# Reading a nanobody interface on a Bifidobacterium response regulator

The surface covered by this nanobody (VHH) combines an exposed loop with neighbouring helices rich in glutamate and arginine. It belongs to the target, a two-component response regulator from Bifidobacterium. Every structure and binding outcome here is computed; none is measured.

Target sequence: MNPTKSAAPIPKIHRVALVDNDPRALESLSLLIEAKVPTAYVVWTATSGDEAIERCQRNDDNLNLLVLDMSMEGLQGPAICHRIRLMDRHLPILGITSFSINSYRSRLMEAGAQGLIGKEDSDQLAKAIERLCGGNVMEGFEPPALANVRIRREEETSPRLTVREEQIISLCADGMLNREIAERLDISENTVRKHMQGILKKLNCKTARQAVALWVRSHAR

Starting nanobody: QVQLVESGGGLVQAGGSLRLSCAASGFTFSSLDAHWYRQAPGKEREWVAAIAADSDDTHYADSVKGRFTISRDNAKNTVYLQMNSLKPEDTAVYYCNVRGLWSGGRRKMYWGQGTQVTVSS

Co-folded model of the target and the binder:
């Protein structure tokens, strides 16, 4: 009597990692994948961007997909993605968010991800996981290898804002004063001013207002 | 003015072949990555293949690997999609796409009008 011989389970062949600062979100995502994505399993989770980057750099887990929350403390999802993509030309990255997709889509596309989806539709999320593990990319995104080559070329030929500079100009665009930015980022006000000077040089602007205006035009809603 | 024009679509029996072309004006393919997408009725537009700027570096969705080949001819400023061993599920409108250059802190996307491919069983 061999009941499994004629009804063998679908083999789990896709190795997935999850990144979200909330451990309860990680547990929910793990359960969702187990229930709805029979070809995949979670090999690790991380609650910080730094841990995720370190694990991806070691590259000893043979991952087929990284699922990355956009709204992370410290480095946000697009910055985490960019750092991983700069060093890795193979790993598909799926962004997920509880917030508006439009808030992150353009930044994530430029950071070298393969898709972005909202957290609340579990069927759509399961389909996105299968799709990206199958080597596809969502509309507007790039294959990992093309994104890697583009990002390396851009890093060599053009001064881009650093992650910290992106954080500062984004908060400045929200109307925060340097003191408020310093408090939010747990750095000195003098350090904020130093970063702003770097931003002005990189964007060839004379004032923070000019830099914010230029930066905001590049982030369509 | 950047313009992309697809051609080569049509009706073909399962197992058959078609070659799609995408002719560009207003830029050169040697300077930009090019992509093929497709959209079946009632479905999301899905990525099919890509070819890197000024190289032979090609990439394919798993569903078309081994059957489709993307290529370019820079002298004709044209990108091709050779589609072999066609299946009814390949039926879709096929679109050519390029990602524009980085300008003003953003990257503009360009699309052709599409060409219909119908694979009969």
């Amino acid at each position: 009597m061999n009941p499994t011989k004629s009804a063998a389970p679908i083999p789990k062949i896709h190795r997935v990692a999850l990144v979200d600062n909330d451990p309860r979100a990680l547990e929910s995502l793990s359960l969702l994948i187990e229930a709805k994505v029979p070809t995949a399993y979670v090999v690790w989770t991380a609650t910080s961007g730094d841990e995720a980057i370190e694990r991806c750099q070691r590259n000893d887990d043979n991952l087929n997909l990284l699922v990355l929350d956009m709204s992370m403390e410290g480095l946000q999802g697009p910055a985490i993605c960019h750092r991983i993509r700069l060093m890795d030309r193979h790993l598909p990255i799926l962004g997920i968010t509880s917030f508006s997709i439009n808030s992150y889509r353009s930044r994530l596309m430029e950071a070298g991800a393969q898709g972005l989806i909202g957290k609340e539709d579990s069927d759509q999320l399961a389909k996105a996981i299968e799709r990206l593990c199958g080597g596809n990319v969502m509309e507007g995104f790039e294959p990992p290898a093309l994104a890697n080559v583009r990002i390396r070329r851009e890093e060599e030929t053009s001064p881009r804002l650093t992650v910290r500079e992106e954080q500062i100009i984004s908060l400045c665009a929200d109307g925060m004063l340097n003191r408020e930015i310093a408090e939010r980022l747990d750095i000195s006000e003098n350090t904020v001013r130093k970063h702003m000077q770097g931003i002005l040089k990189k964007l060839n602007c004379k004032t923070a207002r000019q830099a914010v205006a230029l930066w905001v035009r590049s982030h369509a809603r | 003015q950047v313009q992309l024009v697809e051609s080569g679509g049509g009706l073909v029996q399962a197992g058959g072949s078609l070659r799609l072309s995408c002719a560009a004006s207003g830029f050169t393919f040697s300077s930009l990555d090019a992509h093929w997408y497709r959209q079946a009725p009632g479905k999301e537009r899905e990525w099919v293949a890509a070819i890197a700027a000024d190289s032979d570096d090609t990439h394919y969705a798993d569903s078309v690997k081994g059957r489709f080949t993307i290529s370019r001819d820079n002298a004709k400023n044209t990108v091709y999609l050779q589609m072999n061993s066609l299946k009814p599920e390949d039926t879709a409108v096929y679109y050519c796409n390029v990602r524009g250059l980085w300008s003003g802190g953003r990257r503009k996307m360009y699309w052709g009008q599409g060409t219909q491919v119908t694979v009969s069983s």

Numbering runs sequentially along each chain, without an antibody scheme. Initially, the binder's framework lies against the target loop around E139 and P143, while CDR3 pairs with target E110, E142 and E154. Each step mutates the parent sequence, meaning the best design so far. Mutations always refer to the binder.

## The CDR3 loop and its surroundings

Step 1. Binder A50 in CDR2 grazes target P143 and L146. In CDR3, R99 forms salt bridges with target E110 and E142, and W102 rests on E110. Is combining A50W, R99Q and W102K deleterious to binding?

Prediction: Yes, strongly deleterious. No reliable binding pose emerges. Lost salt bridges or crowding by the new tryptophan could be responsible, but the mutations cannot be separated.

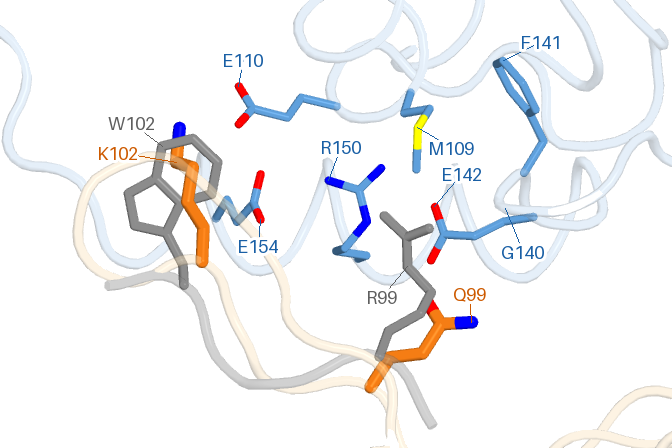
R99Q and W102K near target E110, G140 and E142, with old side chains gray, new ones orange and target residues blue. Here and below, any dashes link polar atoms that lie close in one sampled model; a bond that most other predictions lack is treated as absent in the text.

Step 2. In CDR3, G104 brushes target L214, G105 has no lasting contact, and M109 skims target G140. Do G104Y, G105I and M109G make a better or a worse binder?

Prediction: A much worse binder. The complex has no dependable placement. Moving glycines around may change the loop's shape, though the sparse original contacts explain little.

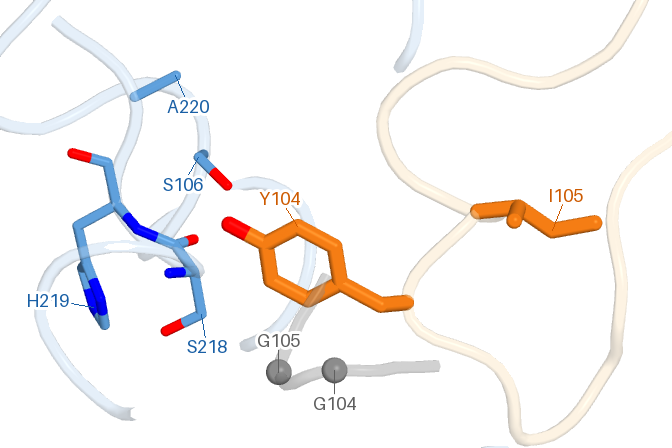
G104Y and G105I overlaid on the parent's pose, near target S218 and H219.

Step 3. Beside those same glycines, binder R107 pairs with target E110 and E154 but sits close to the like-charged R150. What's the binding verdict on G104Y, G105R and R107Y?

Prediction: Favorable, with stronger binding in a shifted pose. Y104 packs against target L161, L203 and L214 and hydrogen-bonds to the L161 backbone. R105 forms a salt bridge with target E155, bonds to the S158 backbone and lies along R160 despite their shared charge. Y107 rests on target E110 and R150. Elsewhere, binder D33 gains a salt bridge with target R153, while R99 loses its bridge to E110.

The likely benefit is a wider grip with less repulsion near target R150, though credit belongs to the group. G104Y also appears in step 2, so its company evidently matters. All three mutations enter the parent sequence.

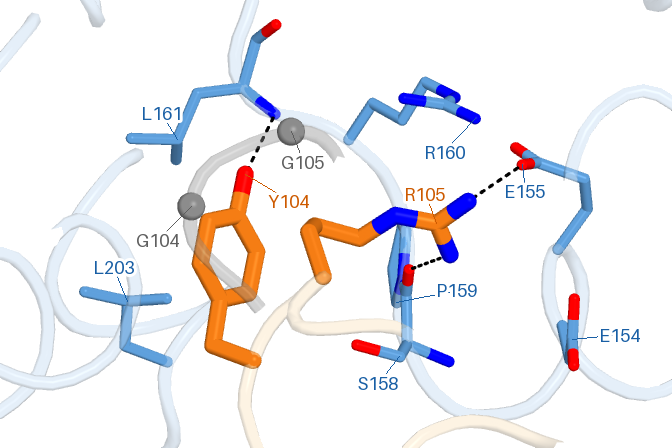
G104Y and G105R near target E155, S158, L161 and L203, with the old binder overlaid on the new pose.

Step 4. Binder L101 in CDR3 leans on target E154. Is L101V deleterious to binding?

Prediction: Yes, deleterious. Valine keeps that contact and adds a backbone hydrogen bond, but binder Y37, Y104 and R105 each lose a bond to the target backbone. The shorter, branched side chain may seat the loop differently.

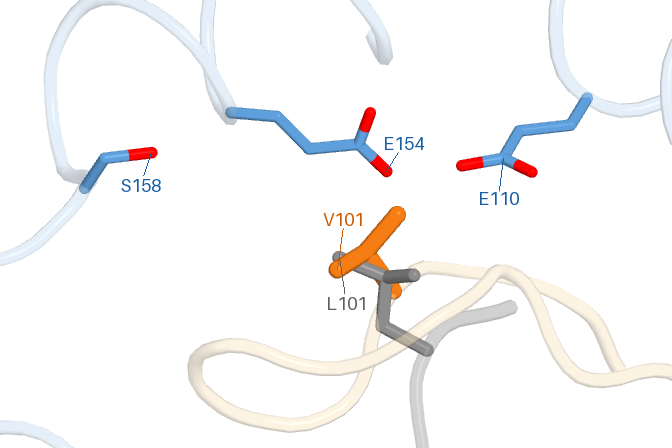
L101V beside target E110, E154 and S158.

## CDR1, CDR2 and the tip of CDR3

Step 5. Binder D33 in CDR1 pairs with target R153 and lies near the acidic E142. A50 just reaches target L146, and S103 in CDR3 has no stable partner. Would D33Y, A50L and S103L give a better or a worse binder?

Prediction: A far worse binder, lacking a credible pose. Removing the salt bridge while enlarging three side chains may spoil the fit; no single mutation can be blamed.

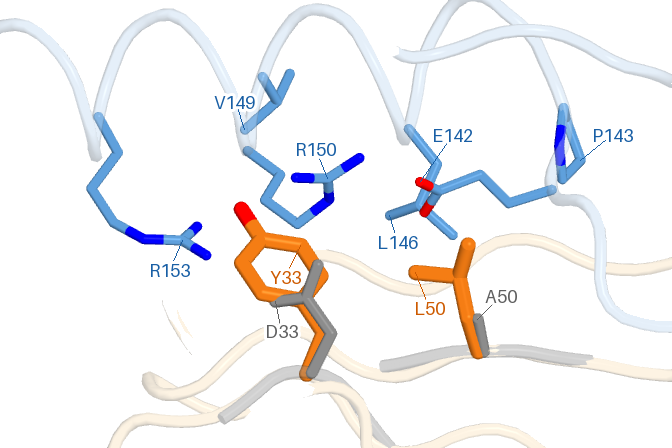
D33Y and A50L overlaid on the parent's pose, near target E142, L146 and R153.

Step 6. Binder D33 holds target R153, Y104 lies against target L161, L203 and L214, and binder M109 touches the target's own M109. What's the verdict on D33T, Y104S and M109R?

Prediction: Unfavorable, with much weaker binding and no settled pose. Serine cannot cover the leucines as a ring does, and threonine has no charge to offer R153. Either loss, or the added arginine, could matter.

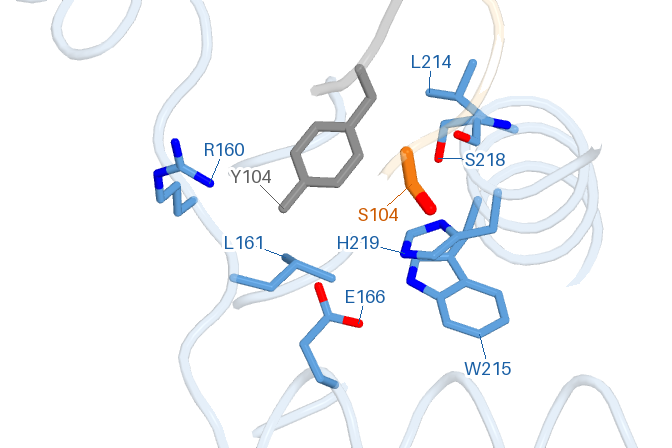
Y104S overlaid on the parent's pose, near target L161, L214 and W215.

Step 7. Binder R105 engages target E155, S158 and R160. Is reverting it with R105G deleterious to binding?

Prediction: Yes, severely. Glycine makes no steady contact, and neighbouring Y104 loses its hydrogen bond to target L161. This lone change suggests that arginine both grips the target and helps position the tyrosine.

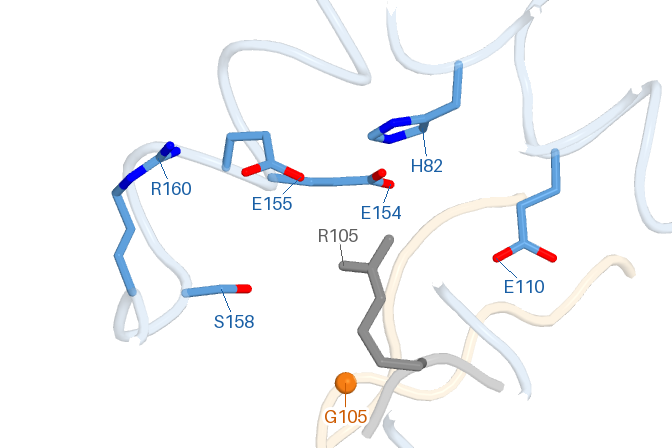
R105G near target E155, S158 and R160.

Step 8. Binder Y104 combines packing on the target's leucines with a hydrogen bond to the L161 backbone. Does Y104L make a better or a worse binder?

Prediction: A much worse binder. No trustworthy pose is found. Hydrophobic character alone appears insufficient: leucine lacks tyrosine's reach, flat ring and hydroxyl.

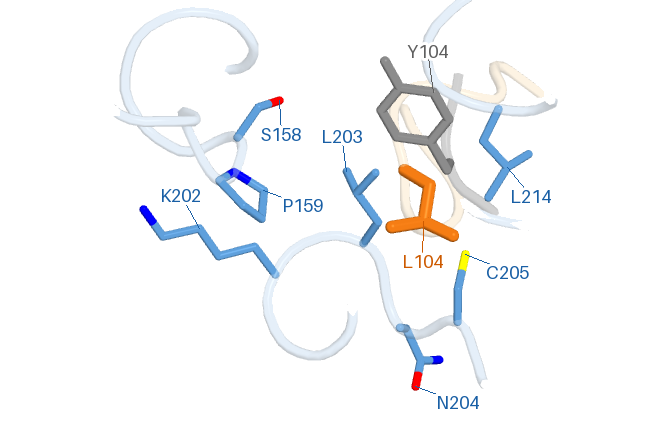
Y104L near target P159, L203 and L214.

Step 9. In CDR3, G100 grazes target E154, R105 binds target E155 and S158, and Y107 packs against target E110 and R150. What's the verdict on G100S, R105K and Y107R?

Prediction: Unfavorable, with far weaker binding in a shifted pose. R107 recovers its salt bridges to target E110 and E154, along with its uneasy proximity to R150. Neither S100 nor K105 finds a lasting partner, and binder D33 loses target R153. The binder seems to slip back toward its starting arrangement. Keeping a positive charge at 105 is not enough in this combination.

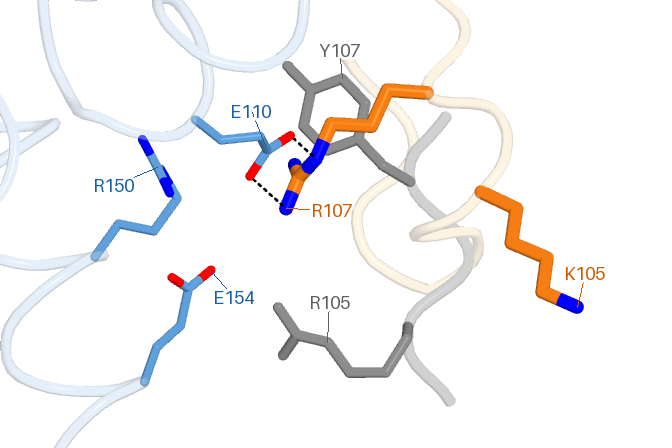
Y107R and R105K near target E110, R150 and E154, with the old binder overlaid on the new pose.

Step 10. Binder D33, Y104 and R105 make polar contacts with target R153, L161 and E155, respectively. Is the combination D33G, Y104F and R105N deleterious to binding?

Prediction: Yes, highly deleterious, with no convincing pose. Phenylalanine keeps the ring without the hydroxyl, but two salt-bridging side chains disappear too, so the hydroxyl's own value remains unknown.

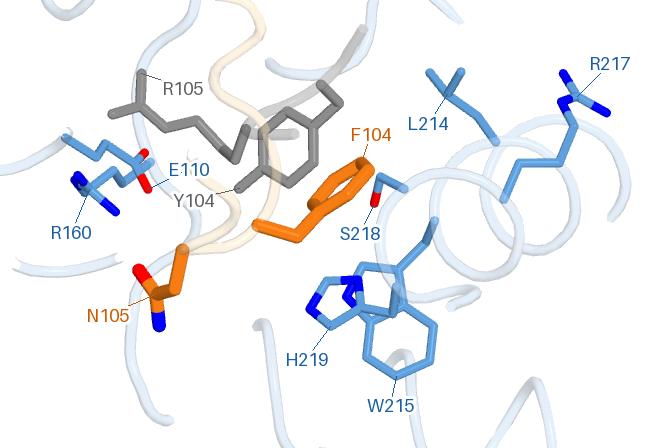
Y104F and R105N overlaid on the parent's pose, near target R160, L214 and S218.

## The base of CDR3 and the CDR2 face

Step 11. Binder R99 hydrogen-bonds to the backbone of target G140. Does R99K make a better or a worse binder?

Prediction: Neither; it stays comparable. Lysine preserves the bond and packs against target E142. Binder Y107 gains contact with target M109, while R105 loses its links to E155 and S158. Another long, positive side chain apparently serves here, but the parent sequence keeps arginine.

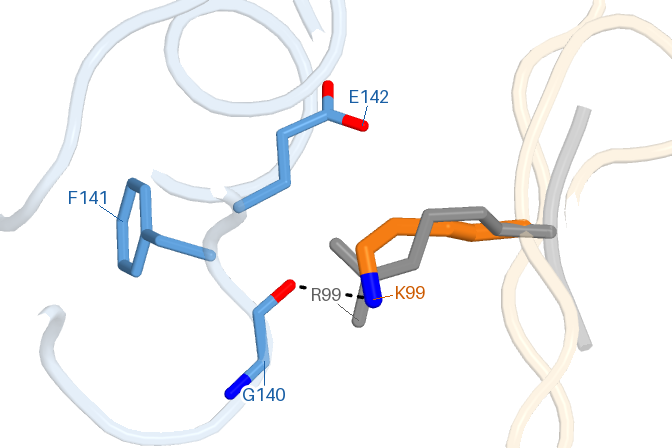
R99K beside target G140, F141 and E142.

Step 12. Binder L101 still rests on target E154. What's the verdict on L101N?

Prediction: Unfavorable, with weaker binding. Asparagine keeps the packing and hydrogen-bonds to E154, yet binder R105 loses its contacts with target S158 and R160. As with valine, a new local bond comes with losses farther along, suggesting that leucine supports the loop's shape.

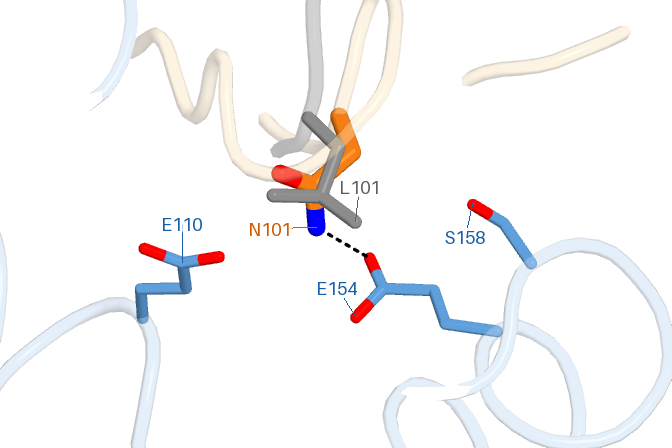
L101N beside target E110, E154 and S158.

Step 13. Binder A52 in CDR2 makes only glancing contact with target L146. Is A52M deleterious to binding?

Prediction: No, it is advantageous. Methionine packs against target L146 and V149, its flexible, nonpolar side chain probably filling space that alanine leaves open. Binder W47 also reaches L146, and R99 regains a salt bridge with target E142, although H35 loses its L146 contact and Y37 its bond to G140. A52M joins the parent sequence.

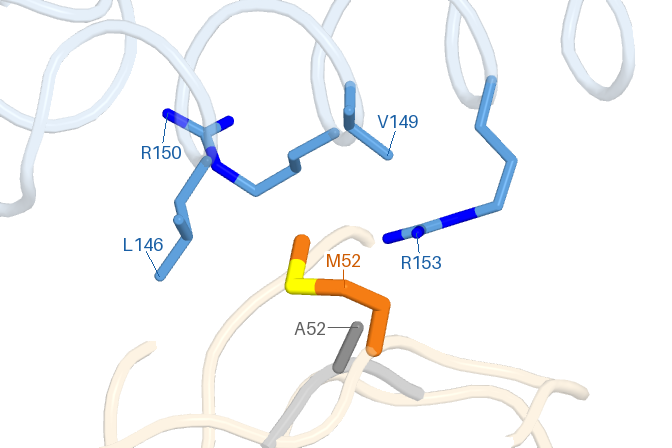
A52M beside target L146, V149, R150 and R153.

## The charged pairs of CDR1 and CDR3

Step 14. Binder D33 sits between its partner, target R153, and the like-charged E142. Does D33E give a better or a worse binder?

Prediction: A far worse binder. Glutamate pairs with target R150 instead and remains near E142. Some contacts form elsewhere, but binder W47, A53 and R99 lose packing on target L146, R153 and E142, respectively. The charge is unchanged, so the extra length probably pulls the interface out of register.

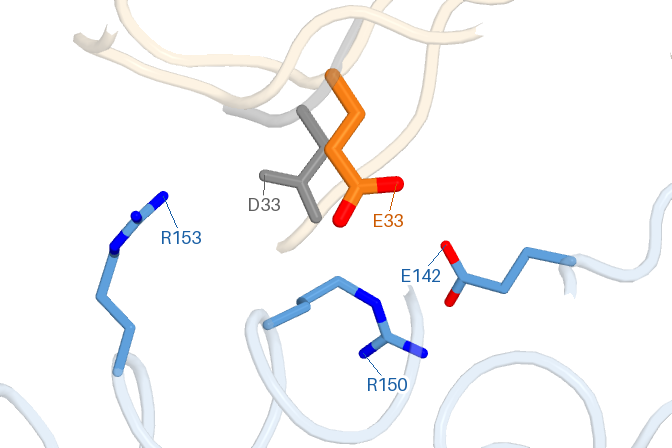
D33E among target E142, R150 and R153.

Step 15. Binder D33 pairs with target R153, S103 brushes target L214, and Y104 now lies against target R160, L161 and L203. What's the verdict on D33W, S103T and Y104I?

Prediction: Unfavorable, with much weaker binding and no reliable pose. Isoleucine may share leucine's shortcomings at 104, and tryptophan puts bulk where a small acid sat. Their individual effects are unresolved.

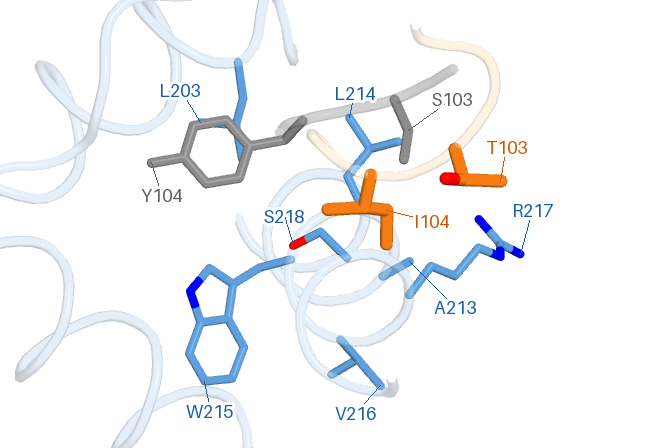
Y104I and S103T overlaid on the parent's pose, near target L203, L214 and S218.

Step 16. Binder D33 and R105 form salt bridges with target R153 and E155, while Y107 covers target E110 and R150. Are D33A, R105G and Y107R together deleterious to binding?

Prediction: Yes, strongly so. The binder finds no dependable position. R105G is already costly alone in step 7 and may account for much of this, but the other mutations could contribute.

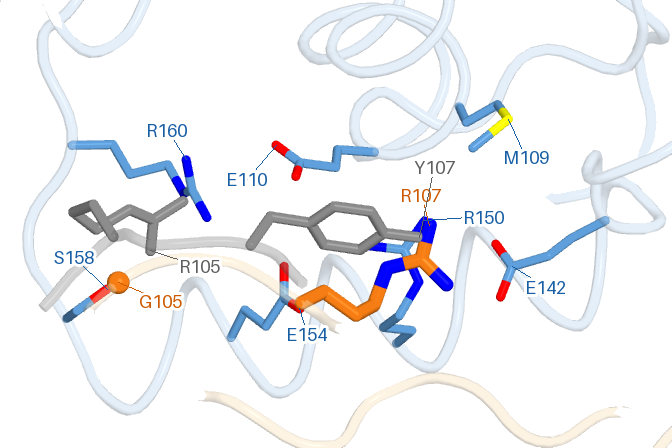
Y107R and R105G near target E110, R150, E154 and S158.

Step 17. Binder R99 bonds to the target G140 backbone and both packs and pairs with E142. Does R99G make a better or a worse binder?

Prediction: A much worse binder, with no credible pose. Since lysine is tolerated, the likely cause is losing a long, positive side chain, perhaps compounded by glycine loosening the loop's base.

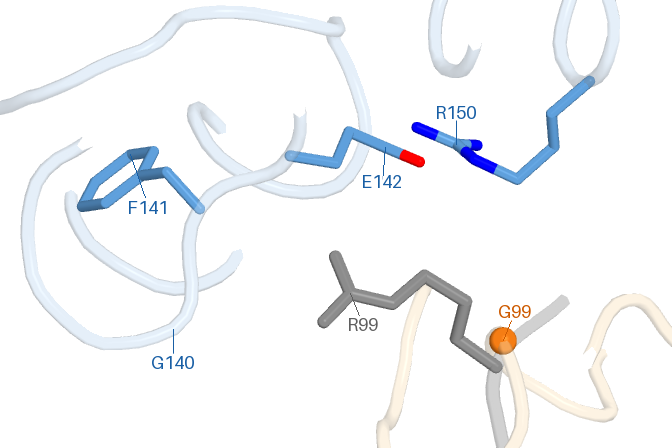
R99G overlaid on the parent's pose, near target G140, F141 and E142.

## What the target asks of a binder

The best design overall comes from step 13 and carries A52M, G104Y, G105R and R107Y. It is predicted to bind better than the starting nanobody, with a confidently modelled interface.

Final nanobody: QVQLVESGGGLVQAGGSLRLSCAASGFTFSSLDAHWYRQAPGKEREWVAAIMADSDDTHYADSVKGRFTISRDNAKNTVYLQMNSLKPEDTAVYYCNVRGLWSYRRYKMYWGQGTQVTVSS

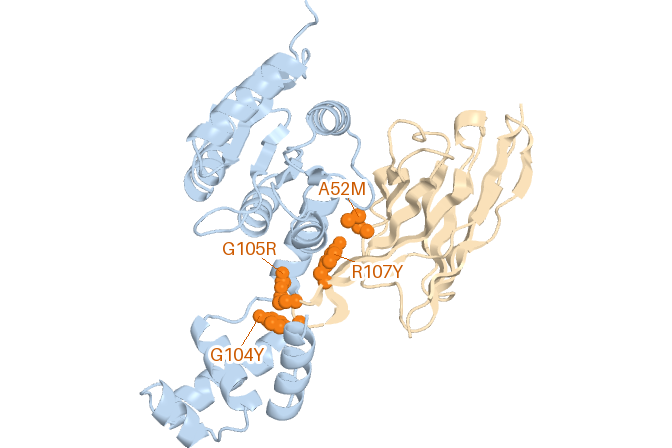
The whole final complex, with the target pale blue, the binder pale orange and side chains that differ from the start as orange spheres.

The predictions favor a CDR3 that reaches the target's leucine patch, with tyrosine at binder position 104 against L161 and L203, and arginine at 105 engaging E155 and S158. Leucine at 101 appears to support this arrangement. Tyrosine at 107 suits the mixed charges of target E110 and R150, although it is never tested alone.

Across the rest of the interface, they favor methionine at binder position 52 over target L146 and V149, the short acid aspartate at 33 facing R153, and arginine or lysine at 99 beside G140 and E142. Framework residues Y37, R45, W47 and W111 cover the target loop from E139 to P143.

They argue against glycine at binder positions 99 or 105, leucine at 104, valine or asparagine at 101, and glutamate at 33. On this surface, preserving a charge or adding a hydrogen bond is not expected to help if it displaces neighbouring contacts.